User: The target is a RinA family phage transcriptional regulator from Lachnospiraceae: MTDEKLKYFFSIYKEMAAQLEIWQKSAGYKGETDMPVELQIMAKRLDIMNICLKTLNKGELFLFTSHVINHNTWDETSKQIEEKWGNWNSRSERTLKRIQRGALLKMVDLINKAGADKIFE

The starting minibinder has 64 residues: SIELLNKEKLKVYDLLDDNGYEIAFDDPKDDKLRSKVKEAVEENFGSLSPEEIAEKVIADVKSQ

Computed backbone of the complex, before any changes:
Amino acid sequence: MTDEKLKYFFSIYKEMAAQLEIWQKSAGYKGETDMPVELQIMAKRLDIMNICLKTLNKGELFLFTSHVINHNTWDETSKQIEEKWGNWNSRSERTLKRIQRGALLKMVDLINKAGADKIFE
Amino acid sequence: SIELLNKEKLKVYDLLDDNGYEIAFDDPKDDKLRSKVKEAVEENFGSLSPEEIAEKVIADVKSQ
């Protein structure tokens, strides 16, 4: 697992979750009982990604969710931090980028040490 | 203006980070450190550079 690859999967996190939920809610109506292999893999990826997010502190999680998962610009993410923690507690884009990279590398390391990287191949 | 003061604050935080003083925006245990940065920036804005302000904060932290 690389930081670029994991960032990509988090960038499509909501799309992955939505596809899985749509299948689950429509399966009974369509008479389908077996989840397609592609969705099974997607569900495993989401499970691992959710475990990784739980290792982030509150600031890391908020910043990563805003910028990577929700696709907010750095300016919008900074404004959201100001709204949540106050204007005095904002940081530069440079600092926010450093925090995001640190969080991302921590999660990459966790996946690789656990031997879970092959699920994202 | 408030905008210029905020930009000075951001530069001071970046300089502190560069010197190994990473101050969390979300952790209550850093409240005193954040207040020291706030006071140093507000007291010295327009008279000291961000580098000089960061040095004063570092010196103050080391004296504790």
């Amino acid at each position: 697992m690389t930081d670029e690859k994991l960032k990509y999967f988090f960038s499509i996190y909501k799309e992955m979750a939505a596809q899985l939920e749509i299948w689950q809610k429509s399966a009974g109506y369509k008479g389908e009982t077996d989840m397609p292999v592609e969705l099974q893999i997607m569900a495993k990826r989401l499970d691992i990604m959710n475990i990784c997010l739980k290792t982030l502190n509150k600031g890391e999680l908020f910043l990563f969710t805003s910028h990577v998962i929700n696709h907010n610009t750095w300016d919008e993410t900074s404004k959201q931090i100001e709204e949540k923690w106050g204007n005095w507690n904002s940081r530069s884009e440079r600092t926010l980028k450093r925090i995001q990279r640190g969080a991302l590398l921590k999660m990459v390391d966790l996946i690789n040490k656990a031997g879970a990287d092959k699920i994202f191949e | 203006s408030i905008e210029l003061l905020n930009k000075e604050k951001l530069k001071v935080y970046d300089l502190l980070d560069d010197n190994g003083y990473e101050i969390a925006f979300d952790d209550p245990k850093d409240d005193k450190l954040r207040s020291k940065v706030k006071e140093a920036v507000e007291e010295n804005f327009g008279s000291l550079s961000p580098e000089e302000i960061a040095e004063k904060v570092i010196a103050d932290v080391k004296s504790q």

Where do they meet?

Model: The site centers on the target's N87–S92 loop and neighboring helices. Binder D14, D17 and D18 face target R94, T95 and R98. Binder F25 nestles among target residues including I81, W85 and R91, while binder K9, K38 and V41 surround target W88. All structures and effects here are computed predictions, unconfirmed by experiment.

User: With that design as the parent, what do K9M, D26S and K38R do?

Model: They bring a large predicted loss. In the parent, K9 hydrogen-bonds to target N87 and S90, D26 to the target's G59 backbone, and K38 rests against W88. The variant has no reliable placement, so the cause is unclear.

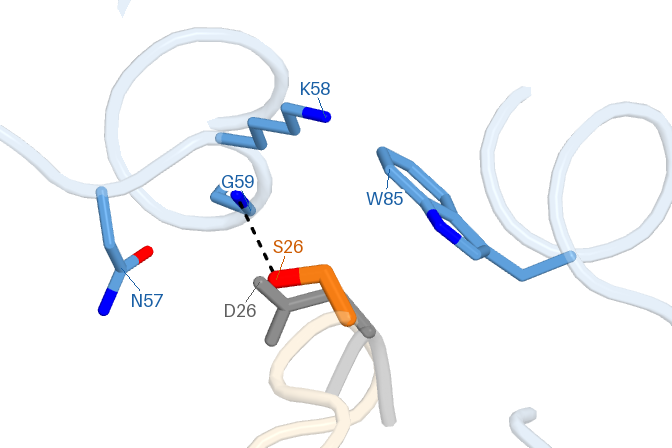
D26S near target N57, K58, G59 and W85, with the old side chain gray, the new one orange and the target blue. Here and below, any dashes link polar atoms that lie close in one sampled model; the description keeps to bonds found in a majority of the models.

User: What about D26S, L33K and R34V?

Model: The binder is much less likely to bind, by the model. Valine cannot keep R34's side-chain hydrogen bond to target N89, and binder L33 has no steady contact to lose. Without a trustworthy complex, no single replacement can be blamed.

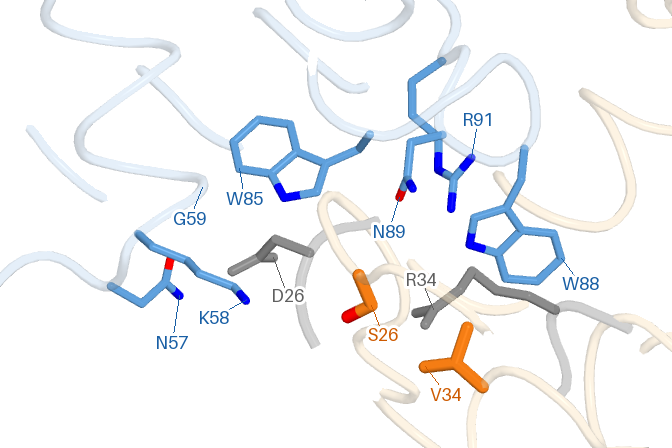
D26S and R34V near target G59, W85, W88 and N89.

User: And N6H, D30E and S35A?

Model: This step is computed to be unfavorable. In the first helix, H6 gains a hydrogen bond to target N87, while positions 30 and 35 stay off the interface. Binder D14 loses a backbone hydrogen bond with target R94, and D26 its packing against target G59, which may outweigh the new contacts.

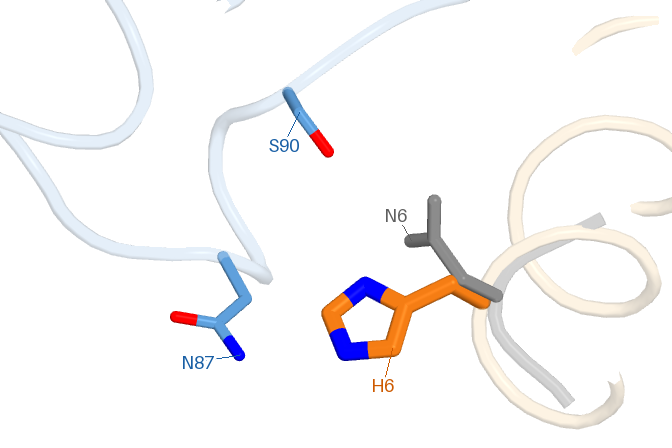
N6H beside target N87 and S90.

User: How do L10K, F25Y and D26R fare?

Model: The predicted effect is strongly negative, leaving the binding geometry uncertain. The parent's L10 and F25 both lie against target R91. Added positive charge may be repelled there, and tyrosine's hydroxyl may fit poorly.

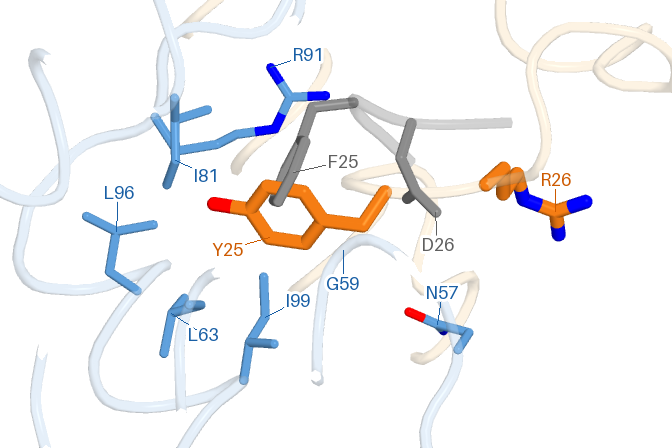
F25Y and D26R near target G59, I81, R91 and I99.

User: What happens with K9M, F25Q and D26Q?

Model: The variant is predicted to bind far more weakly and cannot be placed reliably. Polar glutamine plausibly substitutes poorly for the F25 ring against target I81 and W85, though the other replacements may contribute.

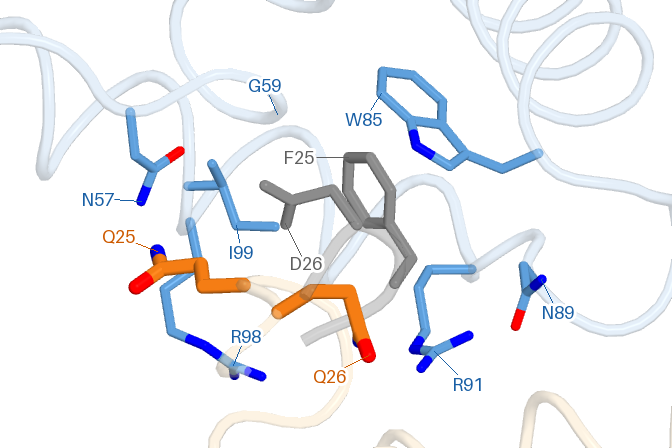
F25Q and D26Q overlaid on the parent's pose, near target G59, W85 and R91.

User: And just D26S with K38R?

Model: This is also a large predicted loss, with no dependable arrangement, so the first step's loss does not require K9M. Serine removes a negative charge beside target G59 and W85, and arginine adds bulk at target W88. Either could matter.

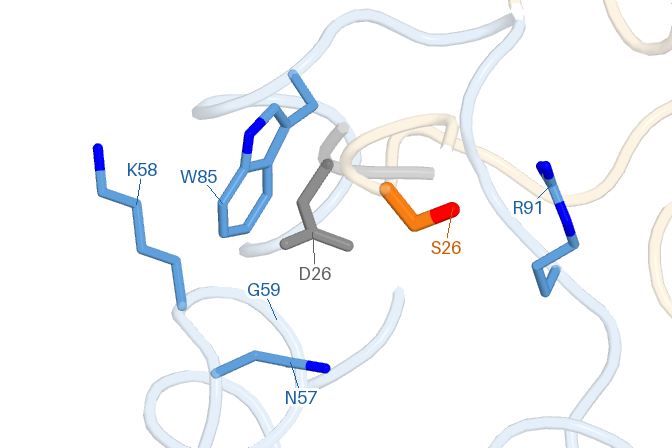
D26S overlaid on the parent's pose, near target K58, G59 and W85.

User: What do K9T and K38Q give?

Model: Binding becomes much less likely, by the model, and the starting design remains the parent. Both lysines lay long side chains against target W88. Shorter polar residues may cover that ring less well, but the new contacts are unresolved.

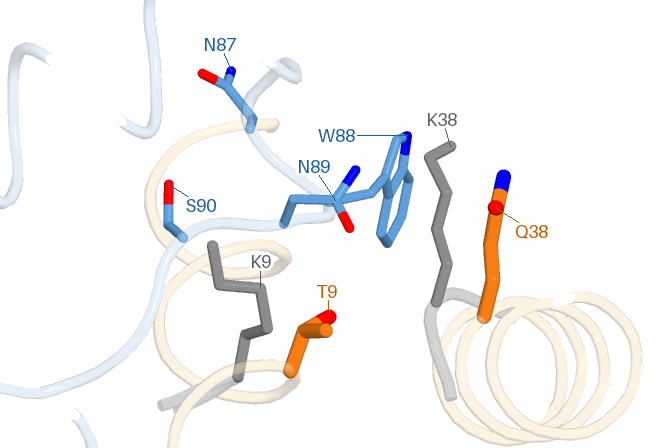
K9T and K38Q around target N87, W88, N89 and S90.

User: What about A24D, D26S and K38R?

Model: This is a predicted gain and becomes the parent. In the binder's loop, A24 only grazes target R91, whereas D24 hydrogen-bonds to target N57. S26 keeps the bond to target G59 and lies against K58 and W85, while R38 still covers W88. Since the other two replacements fare badly as a pair, A24D makes the difference here, perhaps by restoring the loop's negative charge.

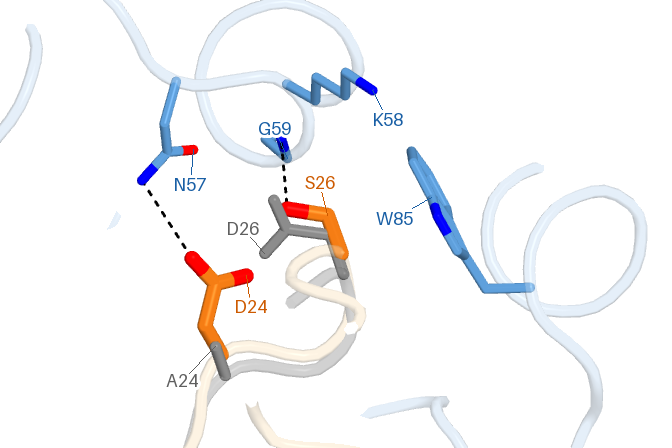
A24D and D26S beside target N57, K58, G59 and W85.

User: On that parent, what do N6H, K9M and R34V do?

Model: The design is predicted to bind more tightly, and all three carry forward. M9 and V34 give up their predecessors' hydrogen bonds but offer nonpolar surfaces to target W88, which may suit its broad ring. H6 only brushes target N87. Elsewhere, binder Y13 gains a hydrogen bond to the W88 backbone, and D24 loses its bond to N57, suggesting that bond is dispensable.

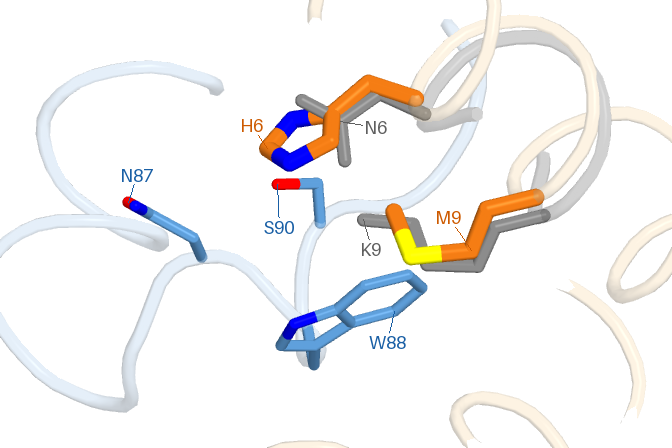
K9M and N6H near target N87, W88 and S90.

User: And E42Q with V61I?

Model: The pair is computed to be favorable, making a new parent. Position 42 in the second helix touches target W88 before and after losing its charge, and position 61 in the third stays off the interface. The contacts do not explain the gain.

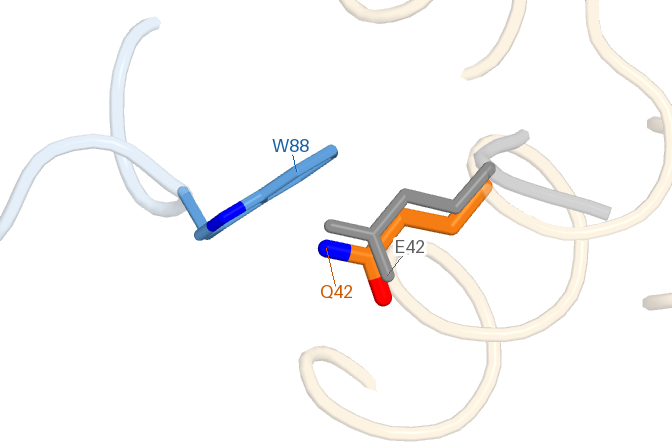
E42Q beside target W88.

User: What follows from M9V, E22Q and V34A?

Model: The predicted effect is negative, so the parent stays. V9 still reaches target W88, but A34 no longer does. In the loop, Q22 trades a salt bridge with target R98 for a hydrogen bond. Reduced packing and lost charge pairing could both contribute.

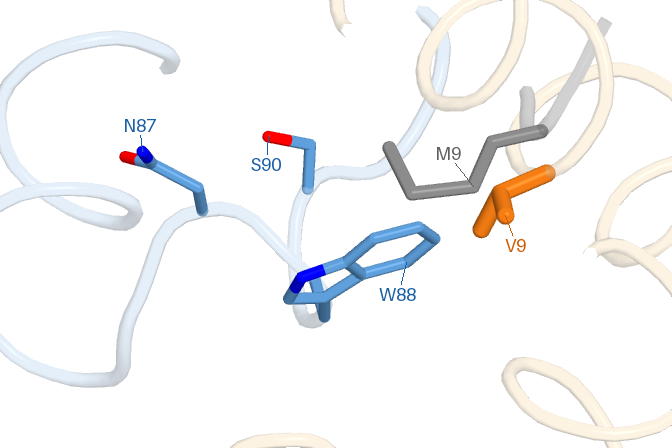
M9V near target N87, W88 and S90.

User: How about I2L, L5I and S49T?

Model: The predicted effect is neutral, and they are not kept. Binder position 5 meets target W88 with either similarly sized hydrophobic residue, while positions 2 and 49 make no lasting contact.

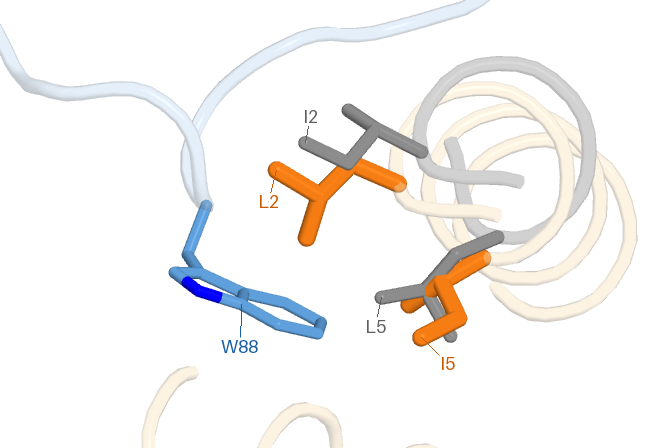
L5I and I2L with target W88.

User: And I2L with L33K?

Model: Predicted binding is essentially unchanged, and the parent stands. Neither helical position steadily engages the target, which may explain the tolerance, although binder E22 loses some packing against target R98.

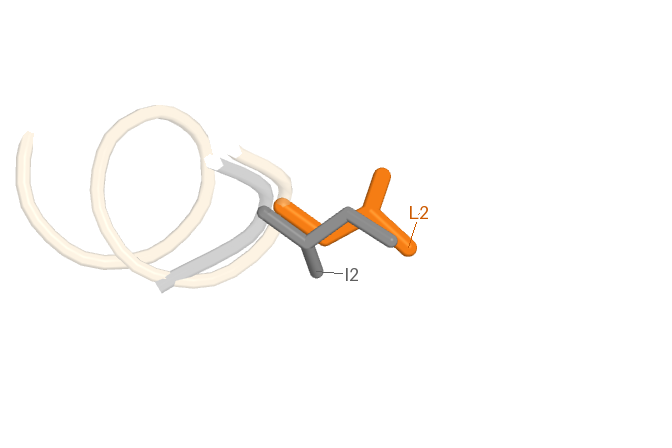
I2L, with no target residue near enough to draw.

User: What do L5I and E22P do?

Model: They are computed to be strongly unfavorable, with no credible docking. L5I is tolerated beside target W88 in an earlier step, so suspicion falls on E22P. Proline removes the salt bridge to target R98 and may distort the binder's loop.

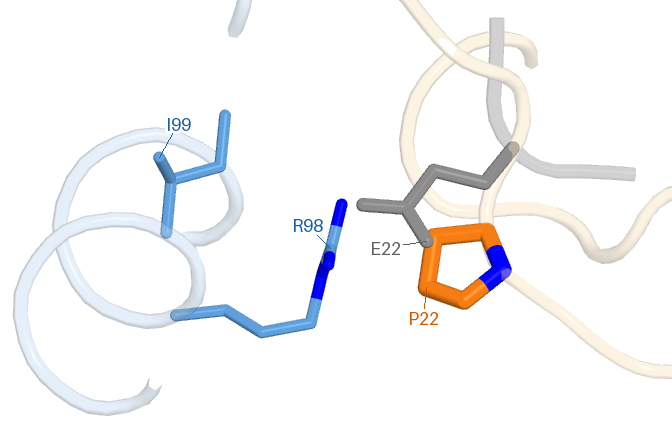
E22P overlaid on the parent's pose, near target R98 and I99.

User: What about D14Y and F25N?

Model: The result is a large predicted loss. The parent's D14 hydrogen-bonds to target S92 and T95 and pairs with R94, a network bulky, neutral tyrosine is unlikely to reproduce. N25 also lacks the ring that meets target I81 and W85. The new complex is too uncertain to separate these effects.

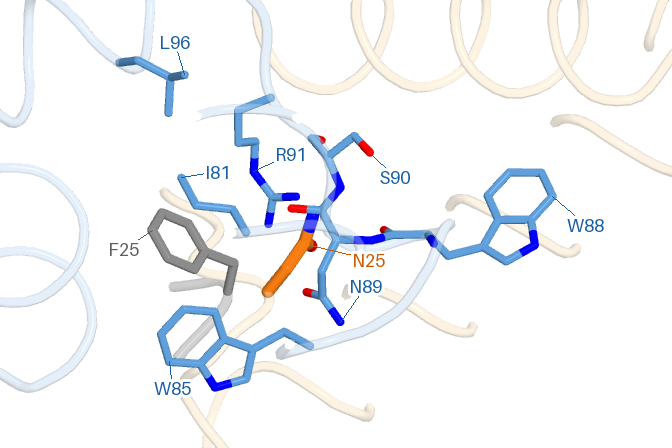
F25N overlaid on the parent's pose, near target I81, W85 and R91.

User: And Y13R with D17S?

Model: This variant is predicted to bind far more weakly, with no settled orientation. In the parent, Y13 bonds to the target's W88 backbone and leans on R91, while D17 engages target T95 and R98. Adding a positive charge and removing a negative one probably suits this arginine-rich surface poorly.

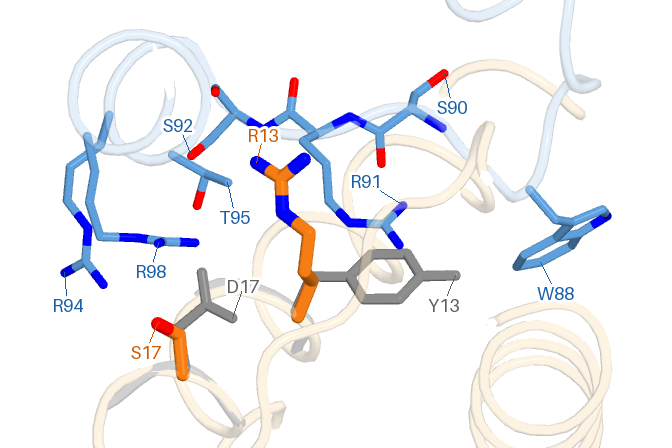
Y13R and D17S overlaid on the parent's pose, near target W88, R91, T95 and R98.

User: Which design comes out best overall?

Model: The parent carrying N6H, K9M, A24D, D26S, R34V, K38R, E42Q and V61I does: SIELLHKEMLKVYDLLDDNGYEIDFSDPKDDKLVSKVREAVQENFGSLSPEEIAEKVIADIKSQ

It is predicted to bind far more tightly than the start, with a confidently modelled interface.

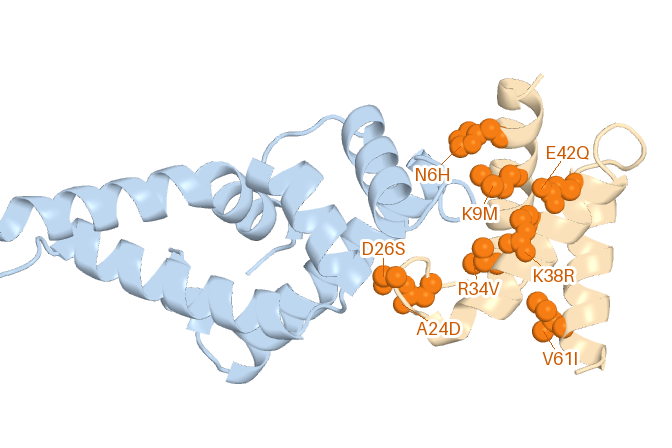
The final complex, with the target pale blue, the binder pale orange and side chains that differ from the start as orange spheres.

User: What does this target want from a binder?

Model: The predictions favor acidic binder residues at 14, 17, 18 and 22, facing target R94 and R98, and aromatic ones at 13 and 25, against target R91. Around target W88, they favor hydrophobic side chains at binder positions 5, 9, 34 and 41, flanked by the long R38 and Q42. In the binder's loop, S26 is favored only alongside D24, suggesting that an acid belongs at 24 or 26.

Because replacements come in groups, most individual preferences are inferred. The predictions argue against polar substitutes for F25, proline at 22, smaller side chains around target W88, and extra positive charge facing the target's arginines.